A binder for this site on the Bacillales protein annotated as S-adenosylmethionine decarboxylase or arginine decarboxylase had to cover a chemically mixed helical surface. Aromatic rings and small alanines lay among threonines, glutamates and a lysine, and such polar groups are costly to remove from water without a new partner. A series of nanobody variants was ranked against this surface. All structures were generated by a model, and every effect on binding was computed from them rather than measured.

Target sequence: MYKRILHDGKLCYGKHAMFHLVNCNEHILSIEAVQTFITALVQEIKMVAFGGCQCFRFGEGDEIGLSGVQLIYTSSITIHTNDLHREGYLDVFSCKDFSEDQVTDSINKFFLPERVECQTIFRE

Starting nanobody: ELQLVESGGGLVQAGGSLTVSCAASGKIFSFLGVGWSRQAPGKERELVAGITFDGRTKYADSVKGRFTISRDNAKNTLYLQMNSLKPEDTAMYYCAAWLGLSEEYISVERADYWGQGTQVTVSG

The predicted pose of the binder on its target:
Amino acid sequence: MYKRILHDGKLCYGKHAMFHLVNCNEHILSIEAVQTFITALVQEIKMVAFGGCQCFRFGEGDEIGLSGVQLIYTSSITIHTNDLHREGYLDVFSCKDFSEDQVTDSINKFFLPERVECQTIFRE
Amino acid sequence: ELQLVESGGGLVQAGGSLTVSCAASGKIFSFLGVGWSRQAPGKERELVAGITFDGRTKYADSVKGRFTISRDNAKNTLYLQMNSLKPEDTAMYYCAAWLGLSEEYISVERADYWGQGTQVTVSG
Repeated sequence: MYKRILHDGKLCYGKHAMFHLVNCNEHILSIEAVQTFITALVQEIKMVAFGGCQCFRFGEGDEIGLSGVQLIYTSSITIHTNDLHREGYLDVFSCKDFSEDQVTDSINKFFLPERVECQTIFRE
Repeated sequence: ELQLVESGGGLVQAGGSLTVSCAASGKIFSFLGVGWSRQAPGKERELVAGITFDGRTKYADSVKGRFTISRDNAKNTLYLQMNSLKPEDTAMYYCAAWLGLSEEYISVERADYWGQGTQVTVSG
């Protein structure tokens, strides 16, 4: 059965947690740091990576930042950042359950943001 | 893309002191947990000490109080200061690195990178 996440009495396809990282340390500016973070996060939430983490810098002016993508066997992790504001937007979408608190703890340890905001949607 | 090269091993008398070093190449050293394992002849490799990317330390019971792990991220170098050495500390000492963000991932079984080792021999 491909819908395996139980939420409010319904079986859902996936859990989509969206994190806003506000005012991070300089790790948010580094391709290598972001790749290392995502690789470590996959292990910490007990997922399995499919292929390598891709991360690129692009954009212009005050929109310059990083975009990172990591496929996992249970869907994907993405991050988008802004260099000027030191902000990040991390998405964890998985058909296997995971802990938002573990993701938040990892974010706090590695990026030291002023705050982390999380919203979760269940995809039927 | 991380290479680890140990140095500083040698012959030392019981009760003496020795510092071993591990030089890392690559840009990701400061994002990783790093540490030392050792292997005596005929024995399995065992964790000696580890230090997370943010400085939290972990020691084997057999070396607590005698050994001190430290890291210099500016020089991409890991150190192990070994004091009050005993013949049973004789072993090949290996530098290792971990992608995980917490000290629970600092173990021989979870190491993602290994060096070639440096021999420490404690006589007498």

Residues were numbered sequentially along each chain, not by an antibody convention. In the starting model, binder K27 in CDR1 formed a salt bridge with target E32, and binder F31 lay against target H27, E32, A33, T36 and F110. In CDR2, F53 met target K109 and F110, while R56 placed its positive charge near that same lysine. From CDR3, L99 touched target T39, L101 sat among target F37, A40, E44 and S106, and Y105 reached target Q43 and E44. Each step made one or more replacements in the best design so far, the incumbent, and was judged against it.

The first step, K27H+I28F, made the nanobody less likely to bind, by the model. Binder K27 had paired with target E32, whereas I28 had only grazed target E32 and T36. The variant could not be placed reliably. A shorter, mostly neutral histidine would probably give up the salt bridge, although the bulk added at position 28 may also have mattered.

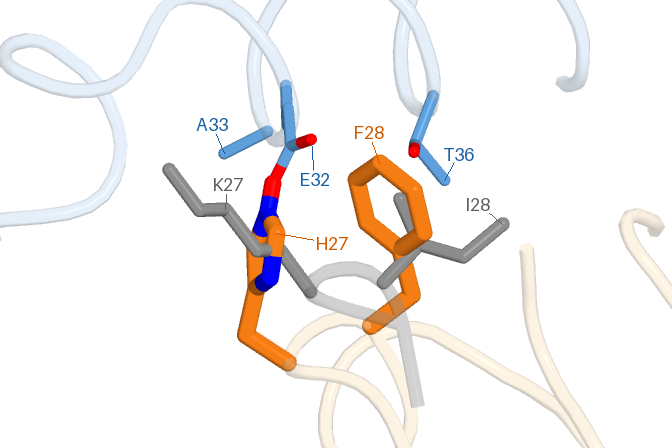
K27H+I28F is shown near target E32, A33 and T36, with old side chains in gray, new ones in orange and target residues in blue. Here and below, any dashes link polar atoms that lie close in one sampled model; the text goes by what most predictions agree on, which may be fewer bonds.

F31H was predicted to be damaging. The phenylalanine had spanned a patch running from target H27 across A33 and T36 to F110, and no dependable pose emerged for the histidine. A smaller, more polar ring plausibly covered this patch less well and cost more to bury.

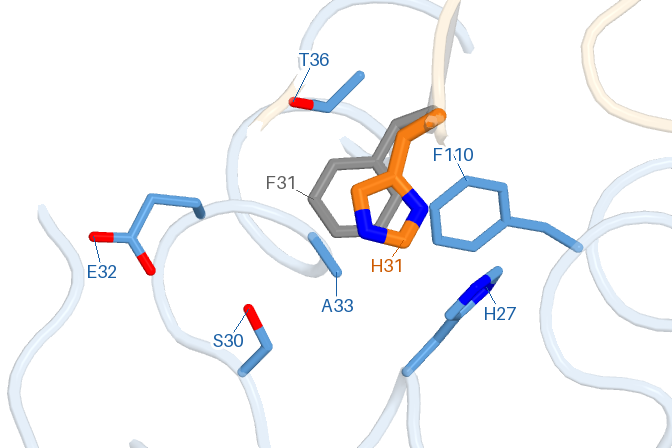
F31H is overlaid on the earlier design's pose, beside target H27, E32, A33, T36 and F110.

With L101K, computed binding went down. The leucine had rested against target F37, A40, E44 and S106, with a backbone hydrogen bond to E44. Although lysine could in principle pair with that glutamate, the model settled on no clear arrangement. Putting a charge beside the nonpolar F37 and A40 was a likely penalty.

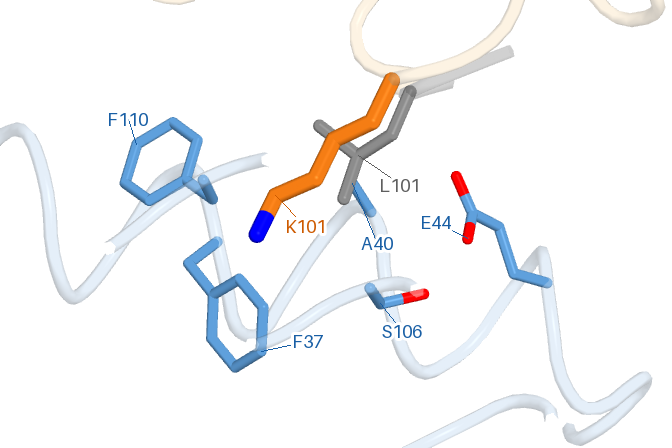
L101K is superimposed on the earlier design's pose, among target F37, A40, E44, S106 and F110.

The pair F31N+R56H was predicted to destabilize the complex. It removed both the binder ring next to target A33 and F110 and the arginine near the like-charged target K109, and it left the pose uncertain. Any relief of repulsion may have been outweighed by the lost ring, but R56H was never tested alone.

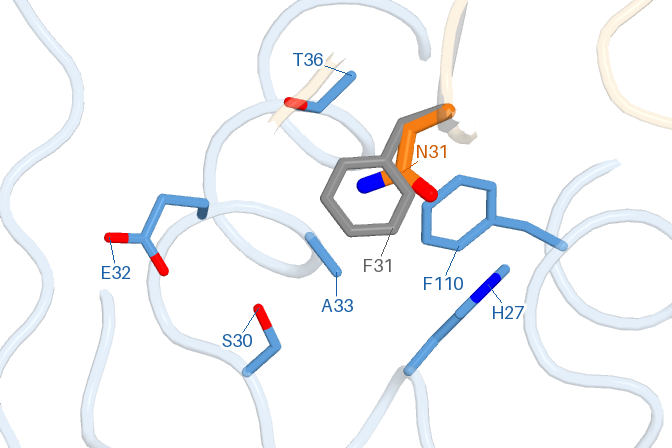
F31N is laid onto the earlier design's pose, facing target H27, E32, A33, T36 and F110.

F31V lowered computed binding. Valine kept the position nonpolar, but its short, branched side chain could hardly be expected to reach across target H27, T36 and F110 as the ring had. With no trustworthy geometry to inspect, the inference was that hydrophobicity alone did not suffice here.

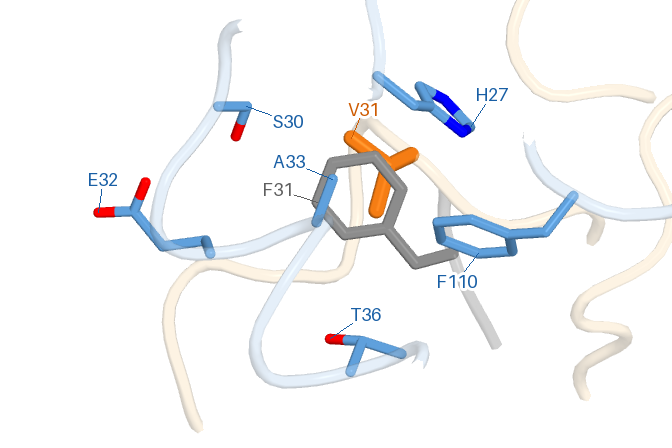
F31V appears with target H27, S30, E32, A33, T36 and F110.

The model rated L99G less likely to bind, and the starting design remained the incumbent. Glycine removed the side chain that had leaned on target T39, and the variant's placement was unresolved. Either the lost packing or a more flexible CDR3 could have been responsible.

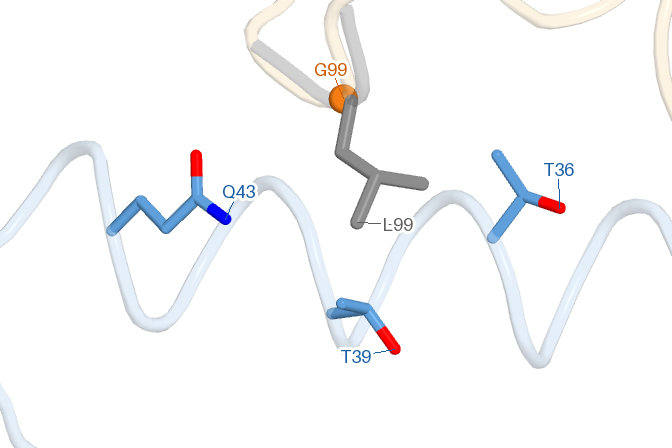
L99G is shown beside target T36, T39 and Q43.

L101F was predicted to be advantageous and was carried forward. Phenylalanine retained the leucine's contacts with target F37, A40, E44 and S106, including the backbone hydrogen bond to E44, and extended to target K109 and F110. The broader ring apparently filled more of the space between the helices, where the target's own phenylalanines offered a compatible surface.

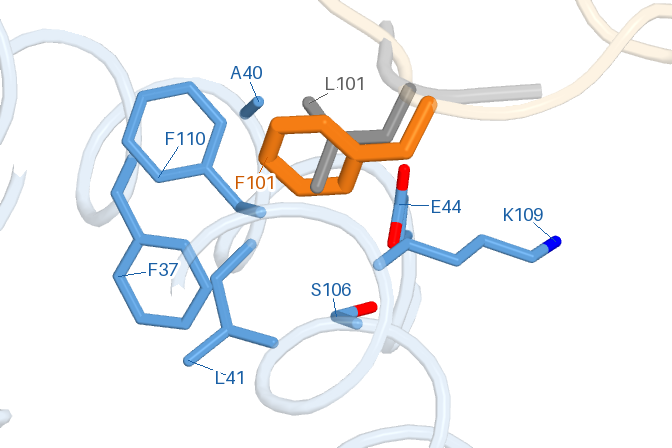
L101F is shown among target F37, A40, L41, E44, S106, K109 and F110.

On that background, L99Y raised computed binding sharply and gave a new incumbent. In the F101 design, binder L99 had lain against target A40 and Q43, whereas tyrosine lay along target T36, T39 and A40. These short side chains on neighboring helical turns probably left room for a flat ring to settle close to the helix, against their methyl groups.

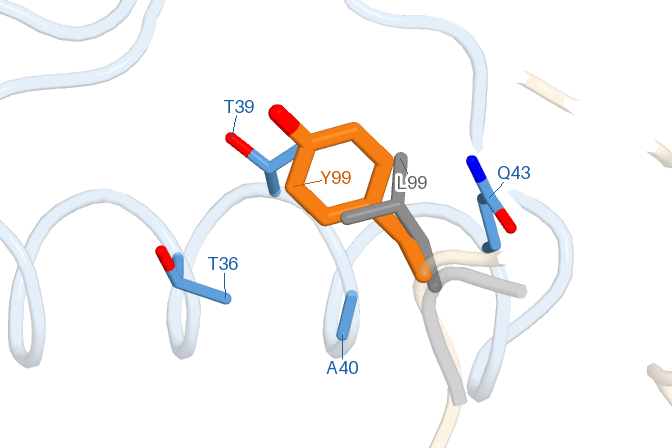
L99Y appears alongside target T36, T39, A40 and Q43.

G100E was predicted to destabilize the complex severely. The glycine had made only glancing contact with target A40, and the glutamate variant had no well-defined pose. An acid near target E44 may have been repelled. Alternatively, the loop between binder Y99 and F101 may have needed the small size or backbone freedom of glycine.

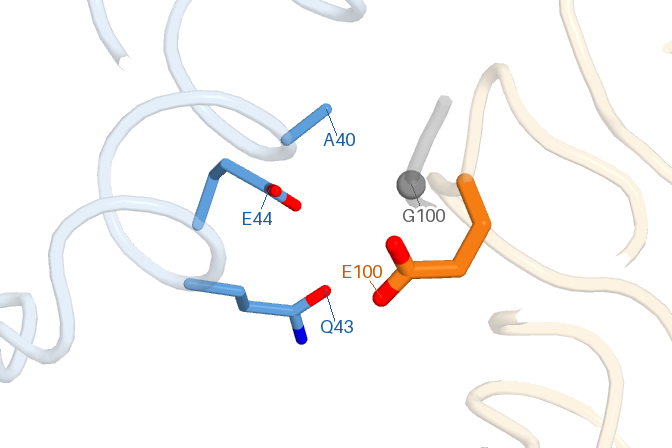
G100E is shown near target A40, Q43 and E44.

Y99F+G100N left the design far less likely to bind, by the model. The contacts did not explain this: phenylalanine still covered target T36, T39 and A40, and asparagine merely brushed target A40 and E44. Both steps that replaced G100 fared badly, consistent with a need for glycine, but a contribution from the lost tyrosine hydroxyl could not be excluded.

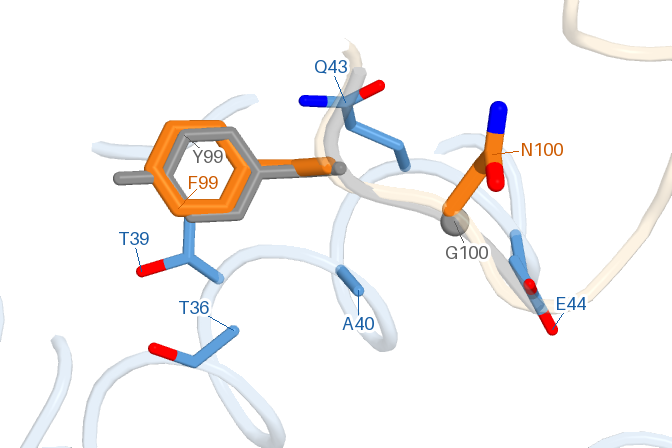
Y99F+G100N is drawn with target T36, T39, A40, Q43 and E44.

After F31I+F101N, computed binding fell steeply. In the incumbent, binder F31 covered the patch around target A33, while binder F101 met target F37, A40 and S106, and both touched target F110. Neither new residue could be located with confidence. Exchanging the rings for a branched aliphatic group and a polar amide presumably removed much of the packing, though the share of each was unknown.

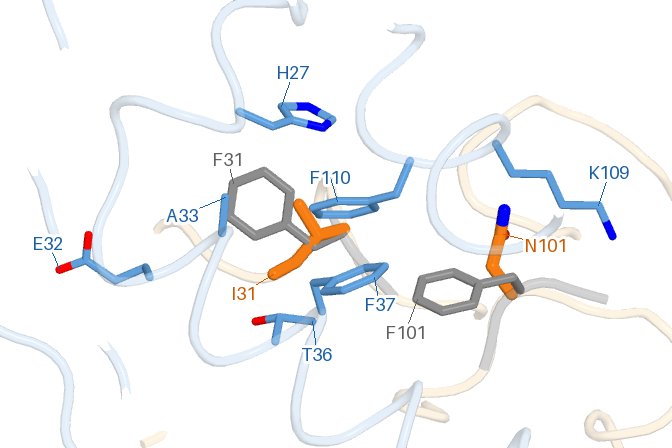
F31I+F101N is overlaid on the earlier design's pose, with target H27, A33, T36, F37 and F110.

I28H+F101W was predicted to be highly damaging. Binder I28 had been marginal to the interface near target E32 and T36, while binder F101 had nestled against target F37 and F110. Tryptophan may have been too large for that space, but the model gave no reliable pose, and the histidine's effect was not isolated.

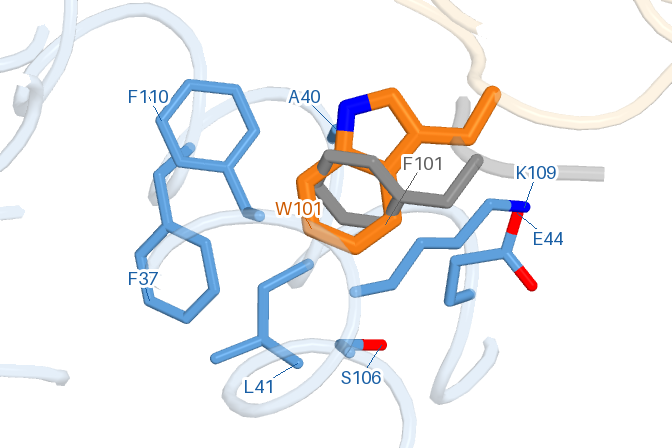
F101W is shown among target F37, A40, L41, E44, S106, K109 and F110.

For I28L+F101P, the model predicted a strongly destabilized complex. No convincing arrangement was found for the variant. The change at peripheral position 28 was conservative, so proline was the likelier cause, though unproven: it removed the ring facing target F37 and F110 and restricted the CDR3 backbone.

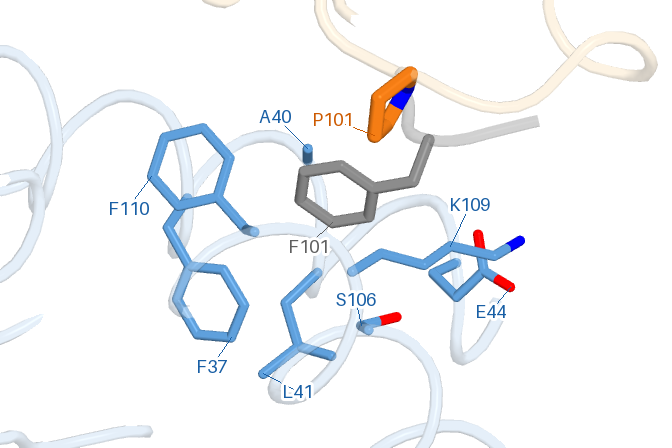
F101P is superimposed on the earlier design's pose, near target F37, A40, E44, S106 and F110.

Y105L+D112Q was predicted to stabilize the complex, and both replacements entered the incumbent. Binder Y105 had touched and hydrogen-bonded to target E44. Leucine instead lay against target Q43 and E44, while binder S102 gained hydrogen bonds to E44, including a backbone bond. Binder D112 had skimmed target Q43, and Q112 made no persistent contact. The smaller leucine may have let S102 approach, or removing an acid may have helped near E44, but the two replacements were not separated.

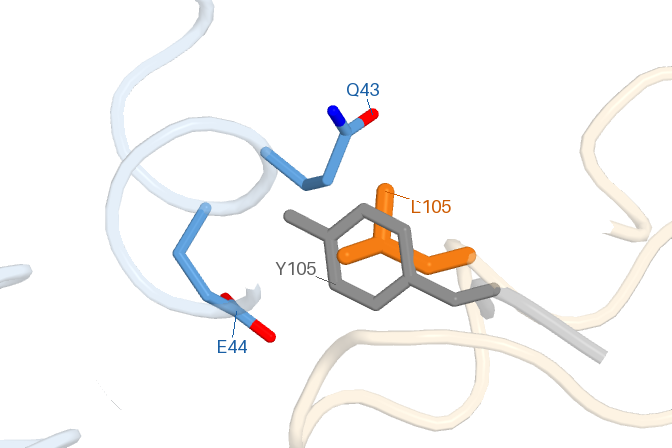
Y105L is shown beside target Q43 and E44.

Y99V sent computed binding down by a large margin. Valine kept the contacts with target T39 and A40 but no longer reached T36, and the salt bridge between binder K27 and target E32 also disappeared. This suggested that the tyrosine, besides covering the helix, helped hold the nanobody in an orientation that suited CDR1.

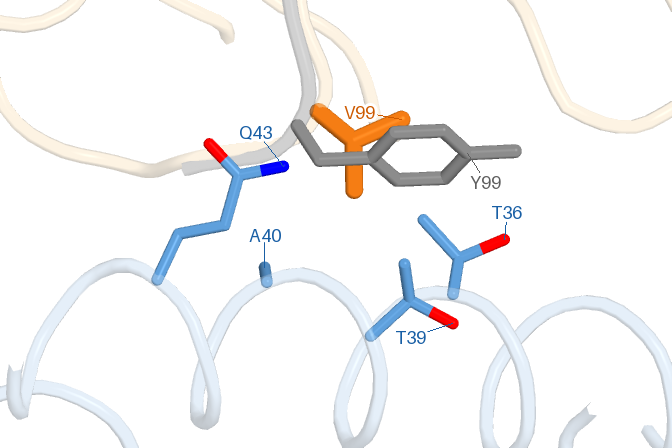
Y99V appears with target T36, T39, A40 and Q43.

F31Y was predicted to be tolerated, with essentially no change, and the incumbent kept F31. Tyrosine met target H27, E32, A33, T36 and F110, just as phenylalanine had. The shared six-membered ring seemed to be what mattered, with the hydroxyl bringing no evident gain or cost.

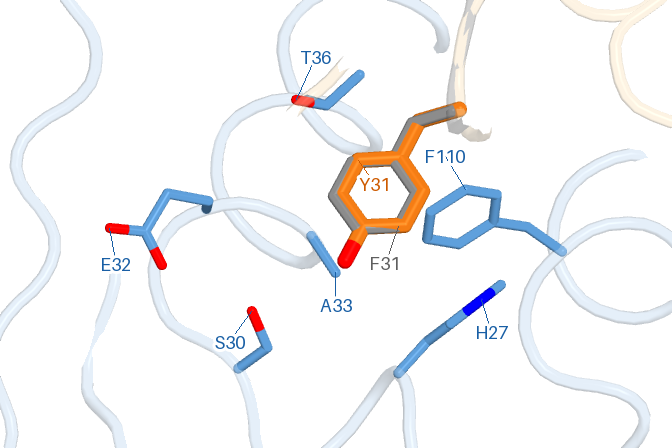
F31Y is drawn against target H27, S30, E32, A33, T36 and F110.

The best design overall carried L99Y+F101 in CDR3 together with L105 and Q112, making the full set of replacements L99Y+L101F+Y105L+D112Q. By the model, it was far more likely to bind than the start, and its interface was predicted with confidence.

Final nanobody: ELQLVESGGGLVQAGGSLTVSCAASGKIFSFLGVGWSRQAPGKERELVAGITFDGRTKYADSVKGRFTISRDNAKNTLYLQMNSLKPEDTAMYYCAAWYGFSEELISVERAQYWGQGTQVTVSG

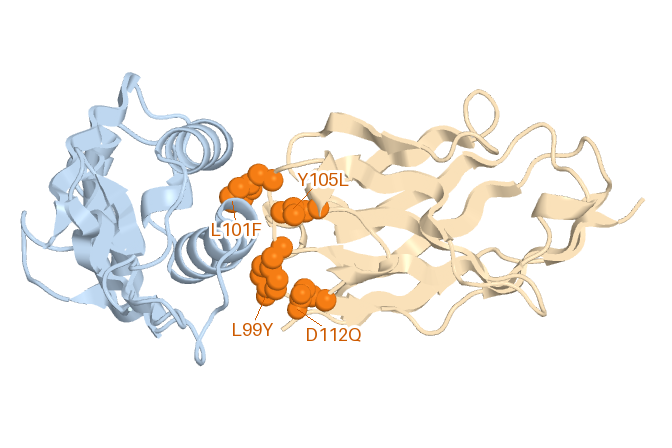
The whole final complex is shown with the target in pale blue, the binder in pale orange and the side chains that differ from the start as orange spheres.

Taken together, the predictions favored aromatic rings at binder positions 31, 99 and 101. Position 31 accepted phenylalanine or tyrosine over target A33, T36 and F110. Position 99 did best with tyrosine along target T36, T39 and A40, and position 101 with phenylalanine beside target F37 and F110. Around these rings, the preferred design kept G100, a salt bridge from K27 to target E32, and hydrogen bonds from S102 to target E44, which appeared when L105 and Q112 were introduced together. Binder F53 stayed against target K109 and F110 but was never varied, and the cost of R56 near target K109 remained unsettled.

The predictions argued against histidine or valine at position 31, glycine or valine at 99, glutamate at 100 and lysine at 101. Less certainly, because they came only in pairs, they also discouraged replacing K27, placing asparagine or isoleucine at 31 or asparagine at 100, and putting a polar amide, proline or the bulkier tryptophan at 101.